A nanobody against a bacterial DUF1858 domain-containing protein

The surface this nanobody covers on a bacterial DUF1858 domain-containing protein spans helices and loops, mixing hydrophobic side chains with charged ones. Every structure and every effect on binding described here is computed rather than measured.

Target sequence: MKSSRLSPQMSVADVLERWPELIPTFLEHRMACVGCSMAAFETLQDAARIYGIHPVRFLEELEAHLPPEEPSGG

Starting nanobody: QVQLQESGGGLVQAGGSLRLSCAASGSTSGLYRYGWYRQAPGKQRELVAVIRSDRTAYADSVKGRFTISRDNAKNTVYLQMDSLRPEDTAVYYCNAIDDEEDGEAYWGQGTQVTVSS

At the outset, the binder's CDR2 lies over target S37, M38 and F41, CDR1 meets target E42 and D46, and CDR3 runs along target D46, R49 and I50. Each trial mutates the parent, the best binder design so far.

The first trial combines A57→L and G103→N. A57 rests against target F41, while G103 grazes target R49. The pair is predicted to be affinity-neutral, and the parent stays. L57 also reaches target M38 and N103 makes a backbone hydrogen bond with target R49, but contacts lost elsewhere may offset these gains.

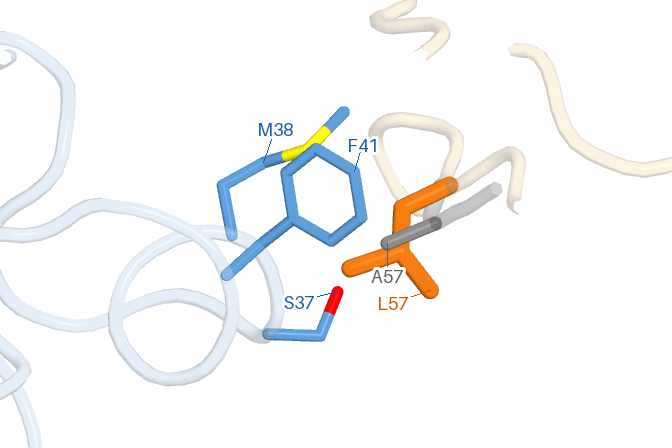
A57→L beside target S37, M38 and F41, with the old side chain gray, the new one orange and target residues blue. Throughout, dashed lines are the polar contacts of just the one model drawn; the description keeps to bonds found in a majority of the models.

R33→M and A57→F replace a salt bridge to target E42 and a small contact with target F41. The nanobody ends up binding worse in the prediction, and both are dropped. No reliable pose emerges, and neither mutation can be singled out.

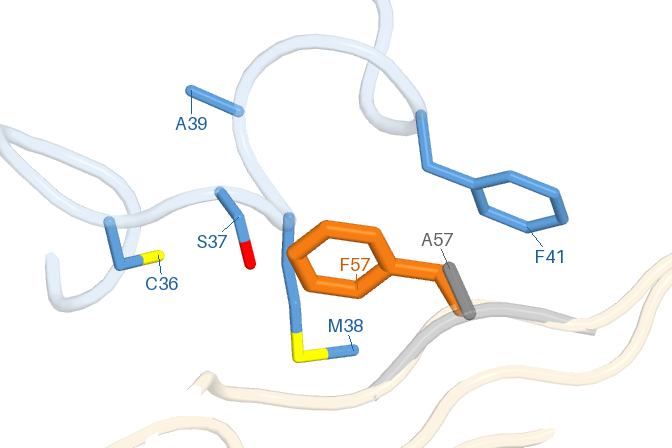
A57→F, overlaid on the parent's pose, near target C36, S37, M38, A39 and F41.

A57→G removes the methyl group that meets target F41. The variant shows no real change in computed affinity, and alanine stays. Glycine only skims target M38 and F41, suggesting that the methyl contributes little.

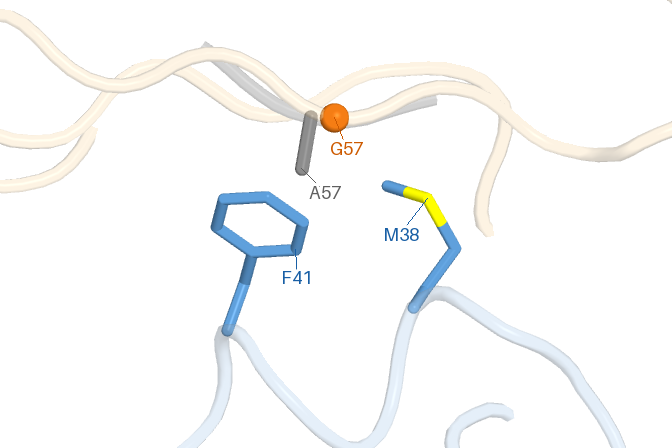
A57→G beside target M38 and F41.

E100→S alters a CDR3 residue with a backbone hydrogen bond to target R49. Adding it should make binding no different, so the parent stands. Serine keeps the bond, which apparently does not need the glutamate's charge.

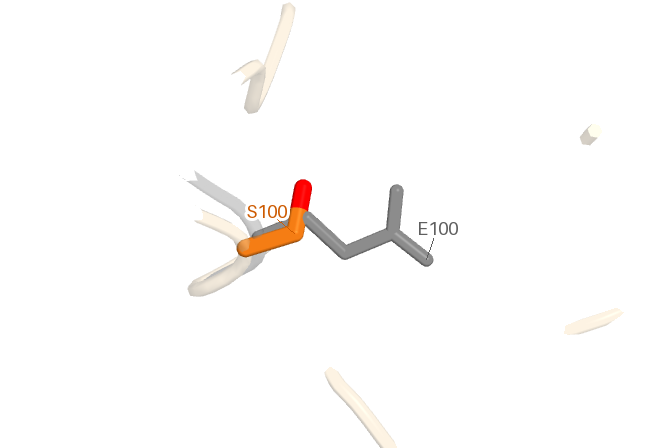
E100→S, with no target residue near enough to draw.

Y32→L and V50→D change a hydrogen-bond partner of target D46 and a valine lying against target M38 and F41. The pair is likely detrimental to binding and is discarded. The pose is uncertain. A carboxylate on a hydrophobic patch could be costly, as could losing the tyrosine's hydroxyl.

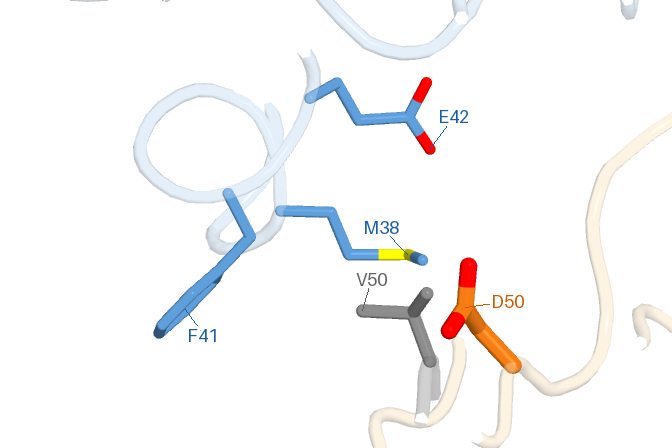
V50→D near target M38, F41 and E42.

Y58→L and I97→L come together. Y58 makes a backbone hydrogen bond with target S37, and I97 sits against target D46 and I50. The pair is predicted to be affinity-enhancing and becomes the parent. L58 hardly meets the target, whereas L97 extends its packing to target R49. Binder D98 gains a salt bridge to that arginine, and binder D102 reaches target H54. Leucine's different branching may seat CDR3 better, though this trial cannot divide the credit.

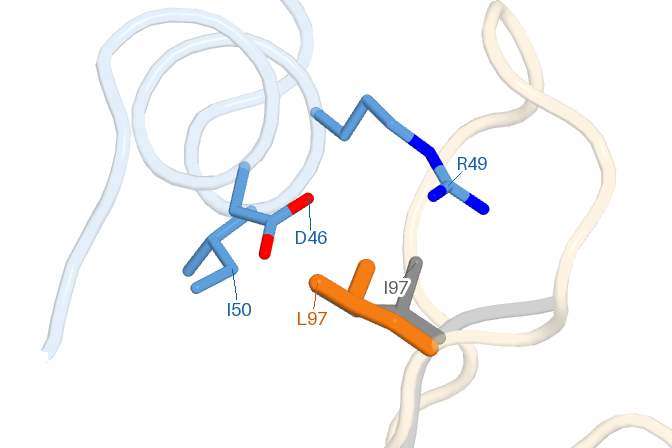
I97→L among target D46, R49 and I50.

Y32→Q and L97→M act on one patch: Y32 now hydrogen-bonds to target D46 and R49, and L97 contacts both, along with target I50. Modelled binding ends up worse, and the parent is retained. With no dependable pose, it is only a guess that these more flexible side chains fit less well.

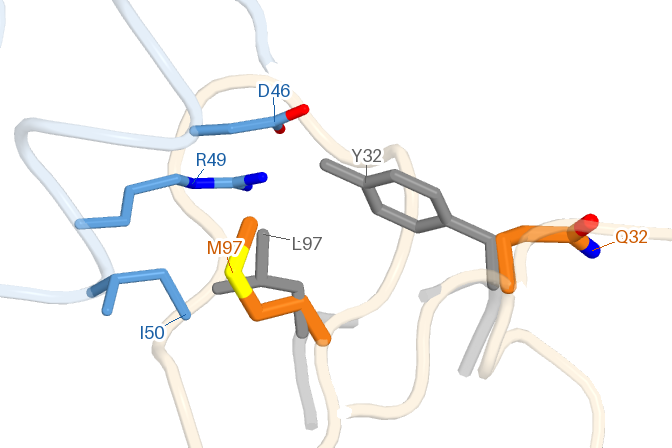
L97→M and Y32→Q near target D46, R49 and I50.

G103→S and E104→Y change CDR3 neighbors, the first backbone-bonded to target R49, the second touching target G52. The variant shows a computed gain in affinity and becomes the parent. S103 keeps the backbone bond and adds a hydrogen bond to target R49, although binder E100 loses its own. Y104 spreads across target R49, G52 and I53. The serine hydroxyl, the broad aromatic ring or both may be responsible.

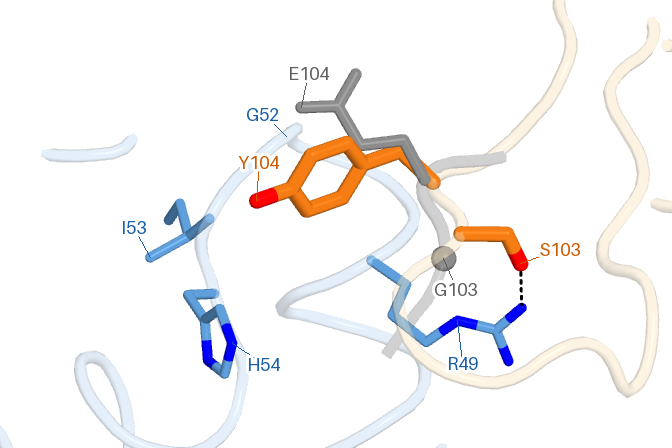
E104→Y and G103→S beside target R49, G52, I53 and H54.

L58→V shortens a residue that only brushes target S37 and M38. It should leave binding about the same, and leucine stays. Valine is equally peripheral, which may be why either serves.

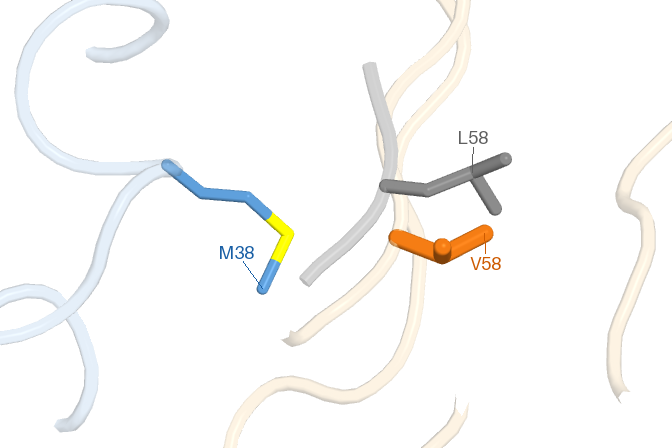
L58→V near target M38.

A105→Y enlarges a residue that lies against target I50 and shares a main-chain hydrogen bond with target R49. It is likely very detrimental to binding and is rejected. Tyrosine leans on target R49 and G52 instead, while binder D98 loses its salt bridge and binder S103 its hydrogen bonds to that arginine. The ring probably crowds this polar network apart.

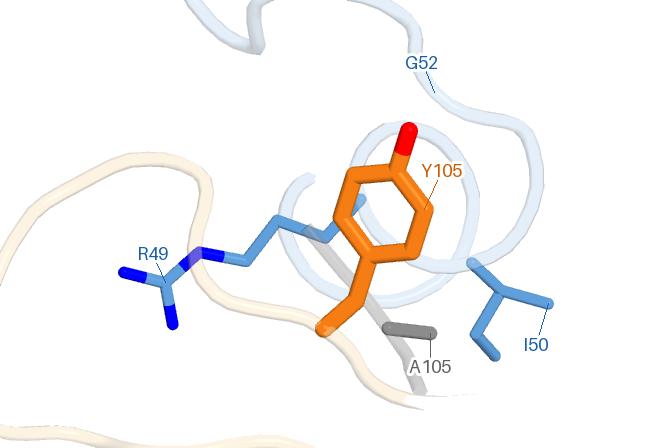
A105→Y beside target R49, I50 and G52.

Y32→R and A57→Y replace the tyrosine bonded to target D46 and R49 and the alanine on target F41. The prediction marks the pair as affinity-reducing, and neither is kept. Y57 hydrogen-bonds to target S37 and covers target M38 and F41, but R32 finds no stable partner, and binder D98 and S103 each lose an interaction with target R49. Repulsion between the arginines may outweigh the added CDR2 contacts.

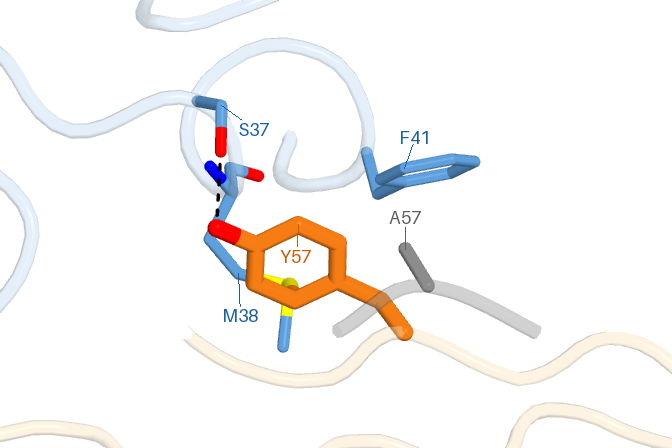
A57→Y beside target S37, M38 and F41.

R52→L comes with A59→F. R52 forms a salt bridge with target D46 and hydrogen-bonds to the backbone of target F41, while A59 scarcely reaches target M38. The nanobody is expected to bind far worse, and the parent stands. No pose is trustworthy. Leucine can make neither polar interaction, a plausible cause, though the phenylalanine's bulk may also matter.

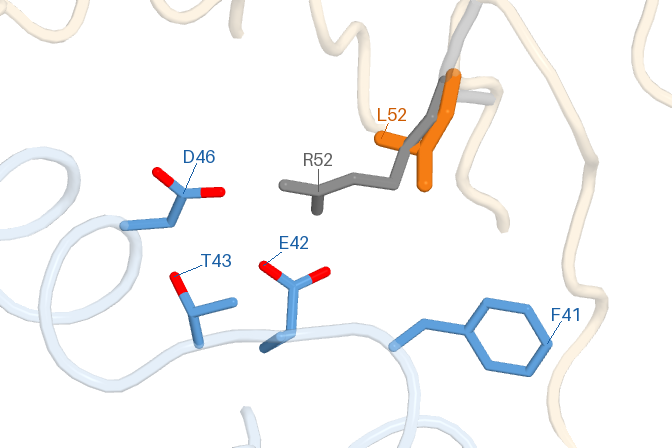
R52→L, overlaid on the parent's pose, near target F41, E42, T43 and D46.

L97→A trims the side chain nestled against target D46, R49 and I50. The variant shows a loss in predicted affinity, so leucine remains. Alanine retains only a faint touch on target I50, and binder D98 lets go of target R49. Leucine seems both to fill space and to position its neighbor.

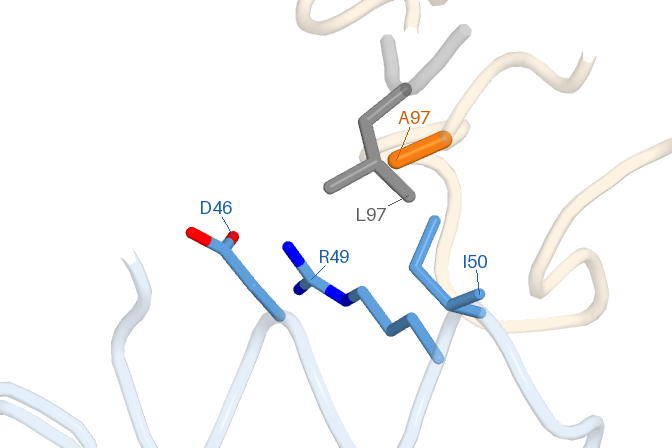
L97→A among target D46, R49 and I50.

R33→W replaces the arginine that forms a salt bridge with target E42 and rests on target I50. Adding it should make binding tighter, and it is carried forward. Tryptophan lies against target F41, E42 and I50, while binder L47 reaches target C33 and binder E100 regains its backbone bond to target R49. A large ring spanning the hydrophobic residues appears to be worth more than the charge pair.

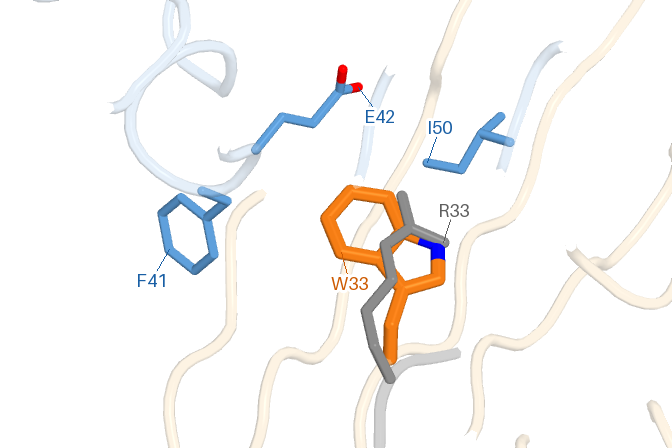
R33→W against target F41, E42 and I50.

L58→Y restores the starting residue where leucine grazes target S37 and M38. Relative to the parent, it is likely highly detrimental to binding, and leucine is kept. Tyrosine touches the same residues just as lightly, so the contacts do not explain the result.

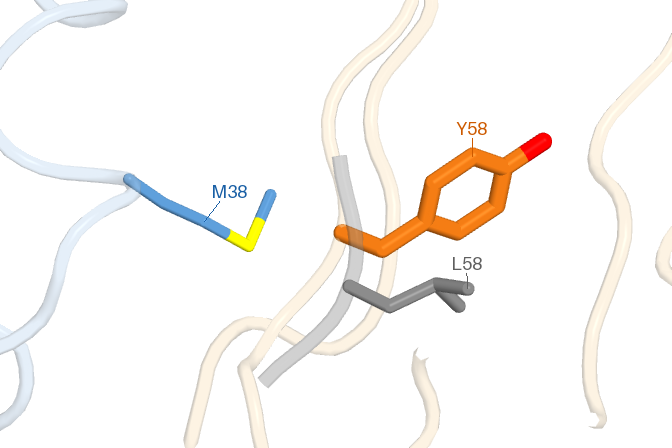
L58→Y near target M38.

L97→I and Y104→Q alter the packing on target D46, R49 and I50 and on target R49, G52 and I53, respectively. The pair is predicted to be strongly affinity-reducing and is set aside. The variant cannot be placed with confidence. Both mutations may loosen the packing around target R49, in unknown shares.

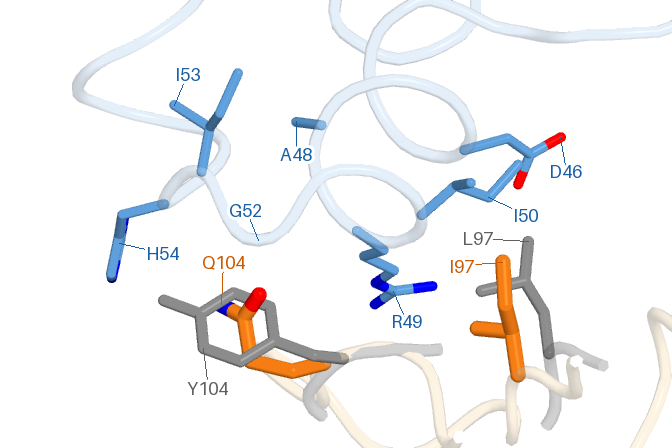
L97→I and Y104→Q near target D46, A48, R49, I50, G52, I53 and H54.

S103→D puts an acid where serine holds target R49 through backbone and side-chain hydrogen bonds. The binder ends up with worse predicted binding, and serine stays. Only the backbone bond survives, no salt bridge replaces the other, and binder Y104 slips off target R49. Geometry seems to count for more here than opposite charge.

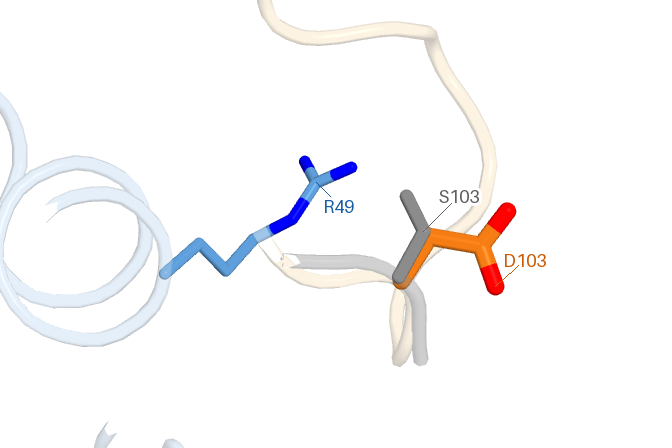
S103→D beside target R49.

A105→P changes the alanine that contacts target I50 and pairs its backbone with that of target R49. It should make binding much weaker and is not adopted. No reliable pose is available, but proline lacks an amide hydrogen and constrains the chain, so it probably disrupts that pairing.

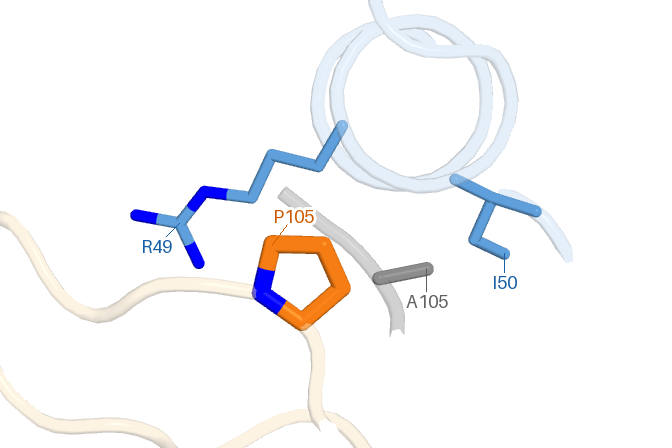
A105→P near target R49 and I50.

The best design overall carries R33→W, Y58→L, I97→L, G103→S and E104→Y. It is predicted to bind far better than the start, with moderate confidence in the modelled interface.

Final nanobody: QVQLQESGGGLVQAGGSLRLSCAASGSTSGLYWYGWYRQAPGKQRELVAVIRSDRTALADSVKGRFTISRDNAKNTVYLQMDSLRPEDTAVYYCNALDDEEDSYAYWGQGTQVTVSS

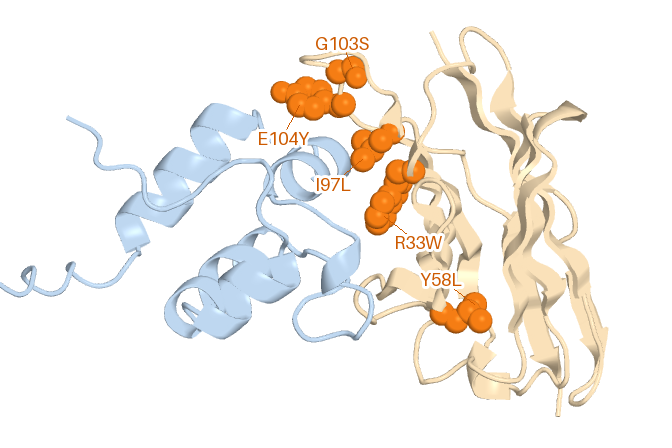
The final complex, with the target pale blue, the binder pale orange and side chains that differ from the start as orange spheres.

The predictions favor a binder that surrounds target R49 and I50 with CDR3: leucine at 97 for packing, aspartate at 98 for a salt bridge, serine at 103 for hydrogen bonding, tyrosine at 104 for breadth, and a small alanine with a free amide at 105. Over target M38 and F41, they favor hydrophobic cover from binder V50 and from W33, which also reaches target I50. Binder Y32 and R52 supply polar partners for target D46 and seem worth keeping, although each is changed only alongside another mutation.

Binder position 58 does better with leucine or valine than with tyrosine, for unclear reasons, while glycine at 57 and serine at 100 make little difference. The predictions disfavor tyrosine or proline at 105, truncation at 97, an acid at 103 and, less certainly, an acid at 50.